# Changing a minibinder against a TNase-like domain-containing protein

The target is a TNase-like domain-containing protein from Weeksellaceae.

Target sequence: MRQPLFIIFFILFSSLKINAQVSGKFYSIKRVSDGDTVVIQDESDNQYKIRFIGIDAPESRNVGNRKQVQVFGSEAKTHLKKLLFNKKIRLEFDVQKIDRYGRTLAYVYLENGVFLNQYLLAKGYARIATFPPNIKYVEDFRKLEEKARRNKLGMWMYY

Starting binder: MKKKFKKLEVVIFNVTGPKLTEEEKEKLGRELAKEVAKEFRKEYGLYEKSEYEVEFEIVEADELAIEYFLANQPGGELTFYRVTFYRKK

Predicted structure:
């Protein structure tokens, strides 16, 4: 976020809170793979699998014998599908941009500025999953998960 | 459709606080647009006013955004500004 944008508004509009997001490219959603993973498409029809940094949603389906369907997994996936319906997203990267599986690692925002990684934690649709060096928001994420867990939101009704 | 402008940057401002009049919202929008132009004309090396343009629009917030940004501000108002910076060439 660019610091000068905050300074302008102290004098005339001091009672306002102003958050600025410089949008990069917005991508269309090709499909939602799980509650923390989507496939996007760029202007050249290239597809990229995006893994949301810092969160882990319950698994919505079996993937071999190593990933089992978890309670609330279908609900988490369905909720993300509804949130992203007819929406585009913007990506923010941390230090590591690609994982060992070739997935793009990103923080995900809607065009309206909603930070999806935070929103999903706050509502109990995902738990925190921290993998250094991608730790930009780890303290904020920890606080959000802690509150969602205390309030038994979403998946925390079961876990 | 012919492109007279190339969109270079879009900035979304999420403004929360006391309710503003429509005149106040327009004034804020103009100030946000000025700051966006000031920042990005330097970044893209566009020093002549004929080389760039900036526009703003007030965008309706959907229910998700209202819930998200006003969660801790009962009685507040959320206003979105979309400010677009263009190169004219």
């Amino acid at each position: 976020m660019r610091q000068p944008l905050f300074i302008i508004f102290f004098i005339l509009f001091s009672s306002l809170k102003i958050n600025a997001q410089v949008s990069g490219k917005f991508y269309s959603i090709k499909r939602v793979s799980d509650g923390d993973t989507v496939v996007i498409q760029d202007e050249s029809d290239n597809q990229y699998k995006i893994r949301f940094i810092g969160i882990d949603a319950p698994e919505s389906r079996n993937v071999g014998n190593r990933k089992q369907v978890q309670v609330f997994g279908s609900e988490a996936k369905t909720h993300l599908k509804k949130l992203l319906f007819n929406k585009k997203i913007r990506l923010e990267f941390d230090v590591q941009k690609i994982d060992r599986y070739g997935r793009t690692l990103a923080y995900v925002y809607l065009e309206n500025g909603v930070f999806l990684n935070q929103y999903l934690l706050a509502k109990g649709y995902a738990r925190i999953a921290t993998f250094p060096p991608n730790i930009k928001y780890v303290e904020d994420f920890r606080k959000l998960e802690e509150k969602a867990r205390r309030n038994k939101l979403g998946m925390w009704m079961y876990y | 459709m012919k492109k007279k402008f190339k969109k270079l940057e879009v900035v979304i401002f999420n403004v929360t606080g006391p309710k503003l009049t429509e005149e106040e919202k327009e004034k804020l929008g103009r100030e946000l647009a000025k700051e966006v132009a000031k920042e990005f004309r330097k970044e893209y090396g566009l020093y002549e006013k004929s080389e760039y343009e900036v526009e703003f629009e007030i965008v309706e917030a959907d229910e998700l955004a209202i819930e998200y940004f006003l969660a801790n501000q009962p009685g507040g108002e959320l206003t979105f500004y979309r400010v677009t910076f263009y190169r004219k060439k």

Every structure and binding effect described here is computed, and none is measured.

## Asp62Glu

In a binder loop, Asp62 hydrogen-bonds to the target's Asn112. What happens when Asp62Glu keeps the charge but adds one carbon?

Result: Predicted affinity falls sharply, and the mutant has no reliable placement on the target. The hydrogen bond may depend on the shorter reach of aspartate.

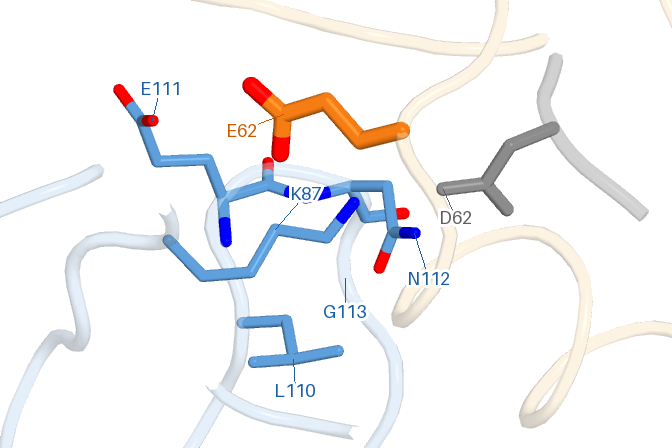
Asp62Glu, laid onto the baseline pose near target Glu111 and Asn112, with the old side chain gray, the new one orange and target residues blue. Dashes in these pictures mark polar contacts in a single prediction; the text goes by what most predictions agree on, which may be fewer bonds.

## Glu24Met/Glu39Arg

On the binder's first helix, Glu24 grazes target Phe13, and Glu39 forms a salt bridge with target Arg2. What follows from making one hydrophobic and reversing the other's charge?

Result: The modelled interaction is about as strong as before, so the baseline stays. Met24 rests against Phe13, while Arg39 finds no lasting partner and binder Glu43 also loses its bridge to Arg2. Gain and loss may cancel, or both may matter little.

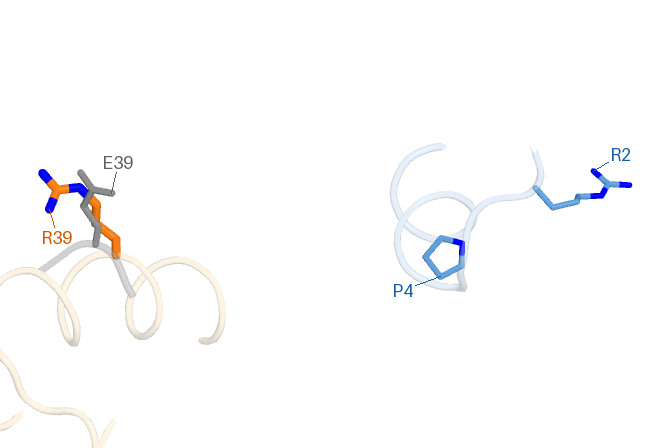
Glu39Arg beside target Arg2 and Pro4.

## Glu9Ala/Ala65Ile/Tyr68Leu/Phe80Gln

Binder Glu9 brushes target Val22 and Ser23, while binder Ala65 and Phe80 lie against target Asn112. Tyr68, on the binder's second helix, contacts target Val114, Phe115 and Tyr119 and hydrogen-bonds to Gln118. How does replacing all four compare?

Result: The mutant comes out behind in the prediction, with its binding geometry uncertain. Losing the tyrosine's ring and hydroxyl is a plausible cause, though no change is isolated.

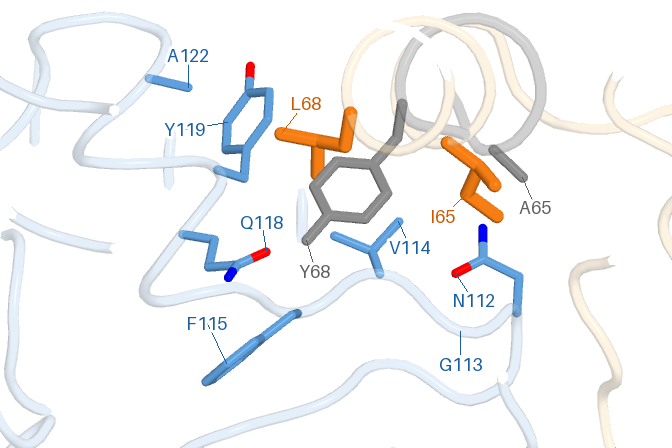
Tyr68Leu and Ala65Ile with target Asn112, Val114, Phe115, Gln118 and Tyr119.

## Leu20Pro/Glu31Asp

The binder's loop residue Leu20 leans on target Leu16, and Glu31 in its first helix just reaches target Phe9. What do a proline and a shorter acid do here?

Result: This is expected to be a much weaker binder, and no dependable complex emerges. Proline may distort the loop, or aspartate may destabilize the helix.

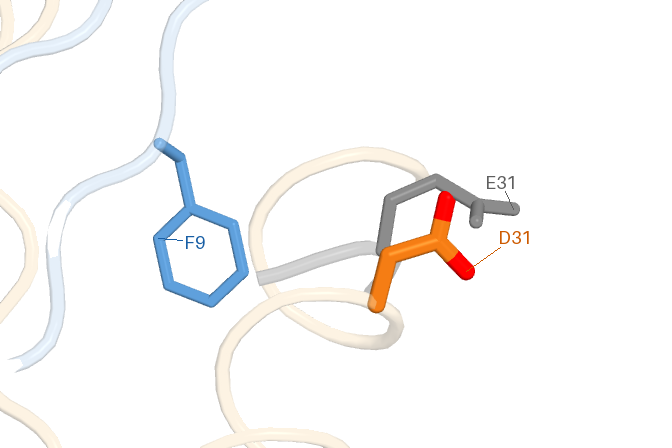
Glu31Asp next to target Phe9.

## Ile12Phe/Asn14Val/Thr16Val/Glu35Lys

Ile12, Asn14 and Thr16 in the binder's first strand make backbone hydrogen bonds with target Gln21, Asn19 and Lys17, respectively. Binder Glu35 skims target Leu5. Do side chains matter where the pairing runs through the backbone?

Result: The modelled interaction gets far weaker, leaving no trustworthy contacts to inspect. Side chains must still fit beside a paired strand, so crowding is possible, but the charge reversal at 35 could also contribute.

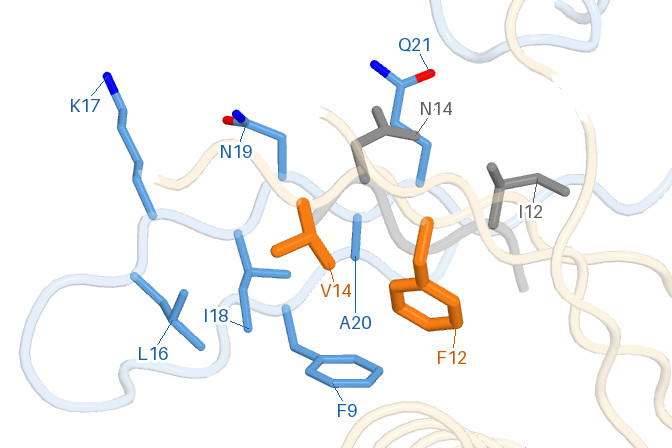
Ile12Phe and Asn14Val along target residues Leu16 to Gln21.

## Tyr68Trp

Binder Tyr68 sits against target Val114, Phe115 and Tyr119 and bonds to Gln118. How does a larger aromatic side chain fare?

Result: Predicted affinity falls, and the pose becomes uncertain. This lone change suggests that aromatic character is not enough, and that the site prefers tyrosine's shape or hydroxyl.

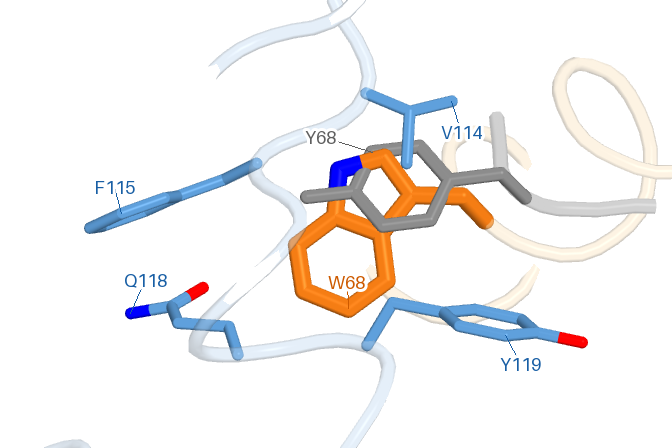
Tyr68Trp among target Val114, Phe115, Gln118 and Tyr119.

## Gln73Glu/Phe80Arg

Gln73, in a binder loop, has no consistent target contact, and Phe80 in the third strand touches target Asn112. What if both become charged?

Result: The mutant comes out ahead in the prediction and becomes the baseline. Glu73 forms a salt bridge with target Lys17, and Arg80 keeps the contact with Asn112. Binder Asp62 now also packs against Asn112, while binder Phe69 trades target Val114 for Asn19. The new charge pair may help, but its effect cannot be separated from that of Arg80.

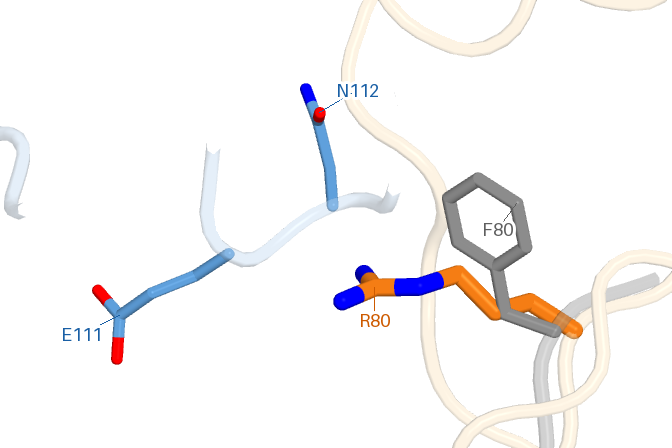
Phe80Arg beside target Glu111 and Asn112.

## Glu31Pro/Tyr68Ala

In this baseline, binder Glu31 lies against target Phe13, and Tyr68 keeps its packing and its bond to target Gln118. What do proline and alanine do in their places?

Result: Predicted affinity drops steeply, with no credible docked structure. Proline tends to disrupt helices and alanine removes nearly all of the tyrosine side chain, so either could be responsible.

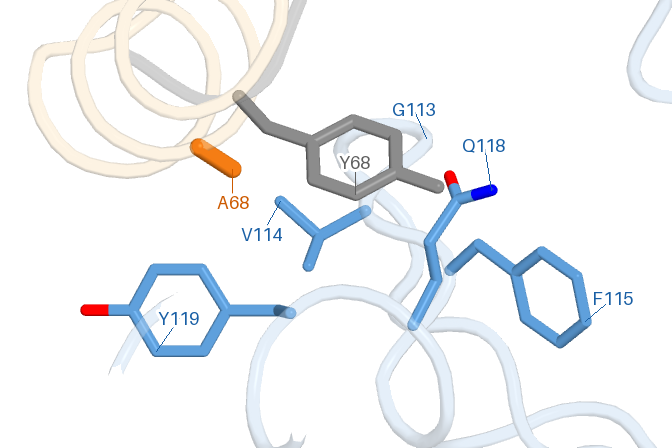
Tyr68Ala facing target Val114, Phe115, Gln118 and Tyr119.

## Glu9Val/Ala71Met

Binder Glu9 only grazes target Arg2 and Val22, and Ala71, in the loop after the second helix, makes no lasting contact. How do more hydrophobic side chains compare?

Result: The modelled interaction gets stronger, and both changes are kept. Met71 reaches target Ala122, whereas Val9 merely brushes Val22. Methionine plausibly extends the nonpolar contact, although valine's preference for strands could also help.

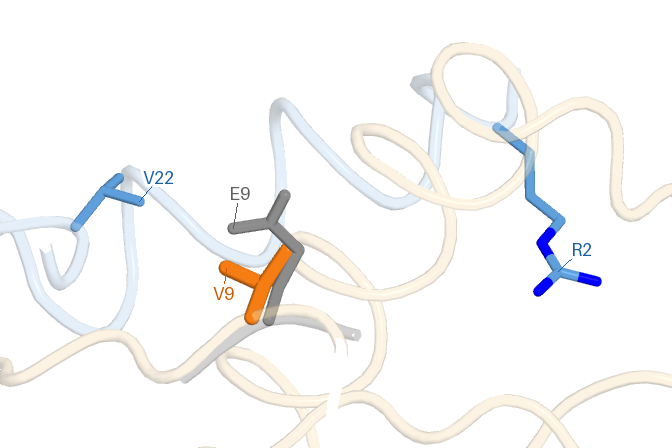
Glu9Val near target Arg2 and Val22.

## Leu32Tyr/Phe69Asn

Binder Leu32 lightly touches target Ile18, and Phe69 on the second helix covers target Asn19 and Gly113. What happens when one position gains a ring and the other loses one?

Result: The mutant comes out far behind in the prediction and cannot be placed with confidence. Asparagine may cover too little of the surface at Gly113, or tyrosine may crowd the first helix.

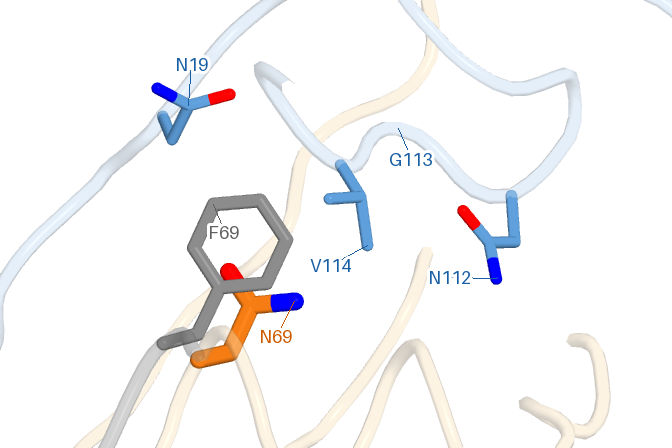
Phe69Asn with target Asn19, Asn112, Gly113 and Val114.

## Glu67Asp

Glu67 on the binder's second helix touches target Tyr119 and Lys123, hydrogen-bonding to the first and forming a salt bridge with the second. Does shortening it by one carbon matter?

Result: Predicted affinity rises, and Asp67 joins the baseline. It retains both polar bonds and the packing against Tyr119, losing only the packing against Lys123. The contacts alone do not explain the gain; perhaps a less flexible side chain costs less to hold in place.

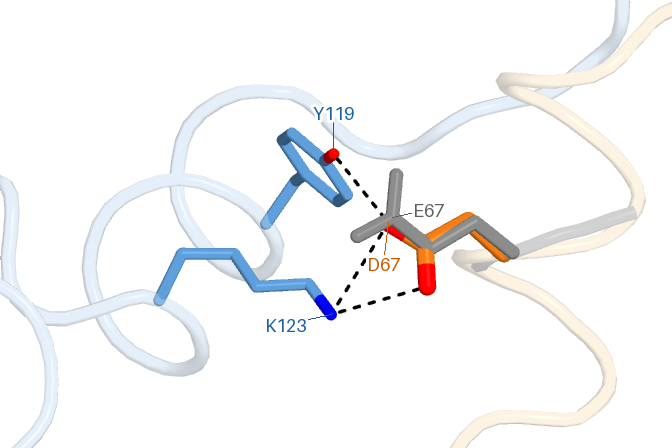
Glu67Asp with target Tyr119 and Lys123.

## Ile12Ser/Thr16Tyr/Glu31Met/Asp67Tyr

Binder Ile12 and Thr16 pair with the backbone of target Gln21 and Lys17. Binder Glu31 now touches target Phe9, and Asp67 holds target Tyr119 and Lys123. Where does changing all four lead?

Result: A far weaker binder is expected, with no settled pose. Tyrosine at 67 cannot form the salt bridge, but the other changes may share the blame.

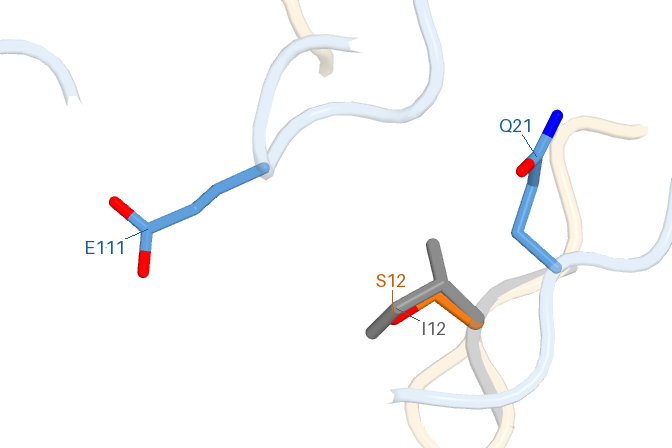
Ile12Ser, laid onto the baseline pose near target Gln21 and Glu111.

## Asp67Asn/Tyr68Arg

Binder Asp67 pairs with target Lys123, and its neighbour Tyr68 rests on target Val114, Phe115 and Tyr119. What if the acid turns neutral and the ring gives way to a positive charge?

Result: The modelled interaction gets much weaker, and the binder's position is unresolved. A likely reason is that the changes remove a salt bridge and aromatic packing together, while bringing like charge near Lys123.

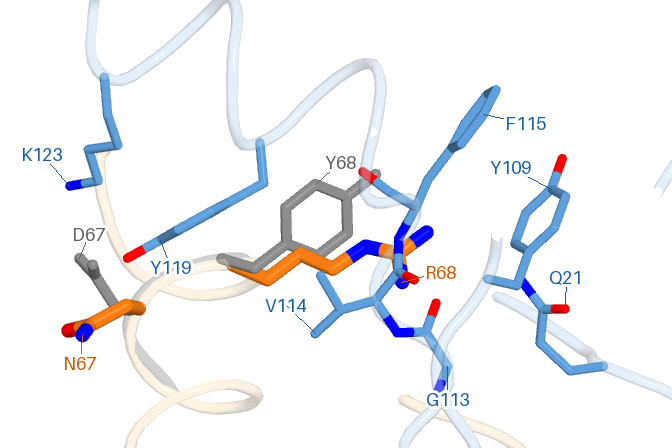
Asp67Asn and Tyr68Arg, laid onto the baseline pose near target Val114, Phe115, Tyr119 and Lys123.

## Lys6Glu/Ile12Leu/Glu35Ala/Arg80Leu

Binder Lys6 and Glu35 have no stable target partners. Ile12 pairs with target Gln21, and Arg80 touches target Asn112 and now hydrogen-bonds to its backbone. How does this combination fare?

Result: The mutant is expected to be a stronger binder, and all four changes carry forward. Leu12 keeps the backbone pairing and also reaches Asn112, Ala35 meets target Ile8, and Leu80 only grazes Asn112. Binder positions 14 and 80 lose hydrogen bonds to Asn112, and binder Phe13 and Leu28 lose contact with target Ile18 and Phe9, respectively. The new packing may outweigh these losses, though no single change can be credited.

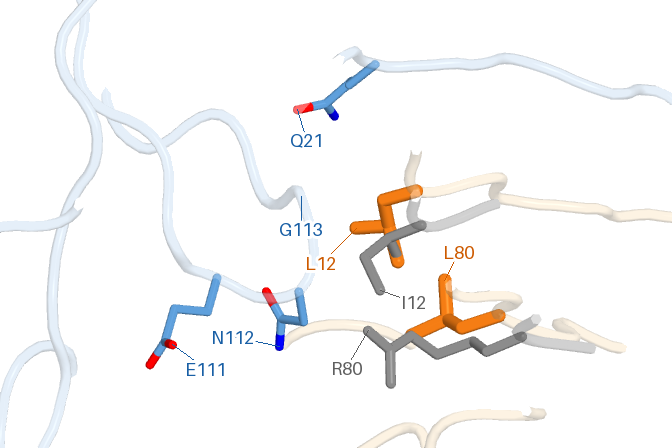
Ile12Leu and Arg80Leu around target Gln21, Glu111 and Asn112.

## Tyr68Val

Binder Tyr68 now lies against target Val114, Phe115, Gln118 and Tyr119, still hydrogen-bonding to Gln118. What does a compact hydrophobic residue do here?

Result: Predicted affinity falls a long way, and no reliable pose remains. Valine probably cannot span this surface, offers no side-chain hydrogen bond and suits a helix poorly.

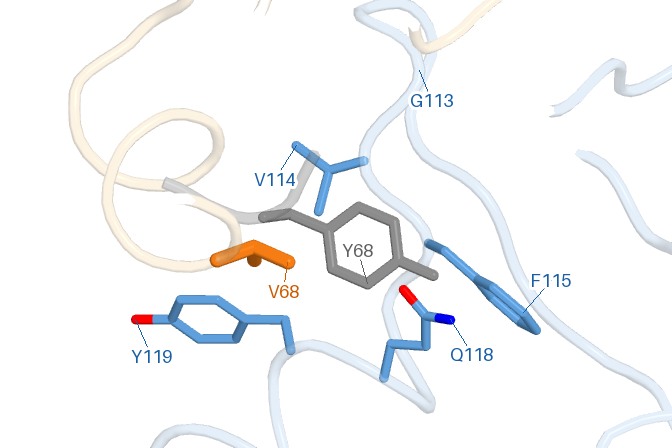
Tyr68Val opposite target Val114, Phe115, Gln118 and Tyr119.

## What does this target want?

The best design carries Lys6Glu/Glu9Val/Ile12Leu/Glu35Ala/Glu67Asp/Ala71Met/Gln73Glu/Phe80Leu. It comes out far ahead of the start in the prediction, with a confidently modelled interface.

Final binder: MKKKFEKLVVVLFNVTGPKLTEEEKEKLGRELAKAVAKEFRKEYGLYEKSEYEVEFEIVEADELAIDYFLMNEPGGELTLYRVTFYRKK

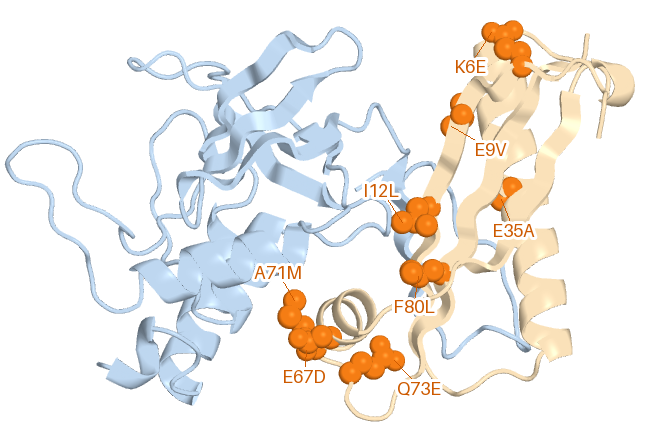
The final complex, with the target pale blue, the binder pale orange and side chains that differ from the start as orange spheres.

The predictions favor a binder strand whose positions 10, 12, 14 and 16 pair with the backbone of target Ser23, Gln21, Asn19 and Lys17. Beside it, nonpolar binder residues Val15, Leu20, Leu28, Leu32 and Ala35 cover target Ile8, Phe13, Leu16 and Ile18.

Around the second helix, they favor aspartate over glutamate at both 62, for target Asn112, and 67, for target Tyr119 and Lys123. Tyrosine at 68 supplies packing and a hydrogen bond to target Gln118. Hydrophobic binder residues Leu64, Phe69 and Met71 surround it, the last reaching target Ala122 and Leu144. The bridge from binder Glu73 to target Lys17 is absent from the final model, so it seems less central.

The predictions argue most directly against lengthening Asp62 or replacing Tyr68. Prolines at 20 or 31, loss of the charge at 67 or the ring at 69, and several simultaneous changes to the paired strand residues also look unfavorable, though each appears only alongside other changes.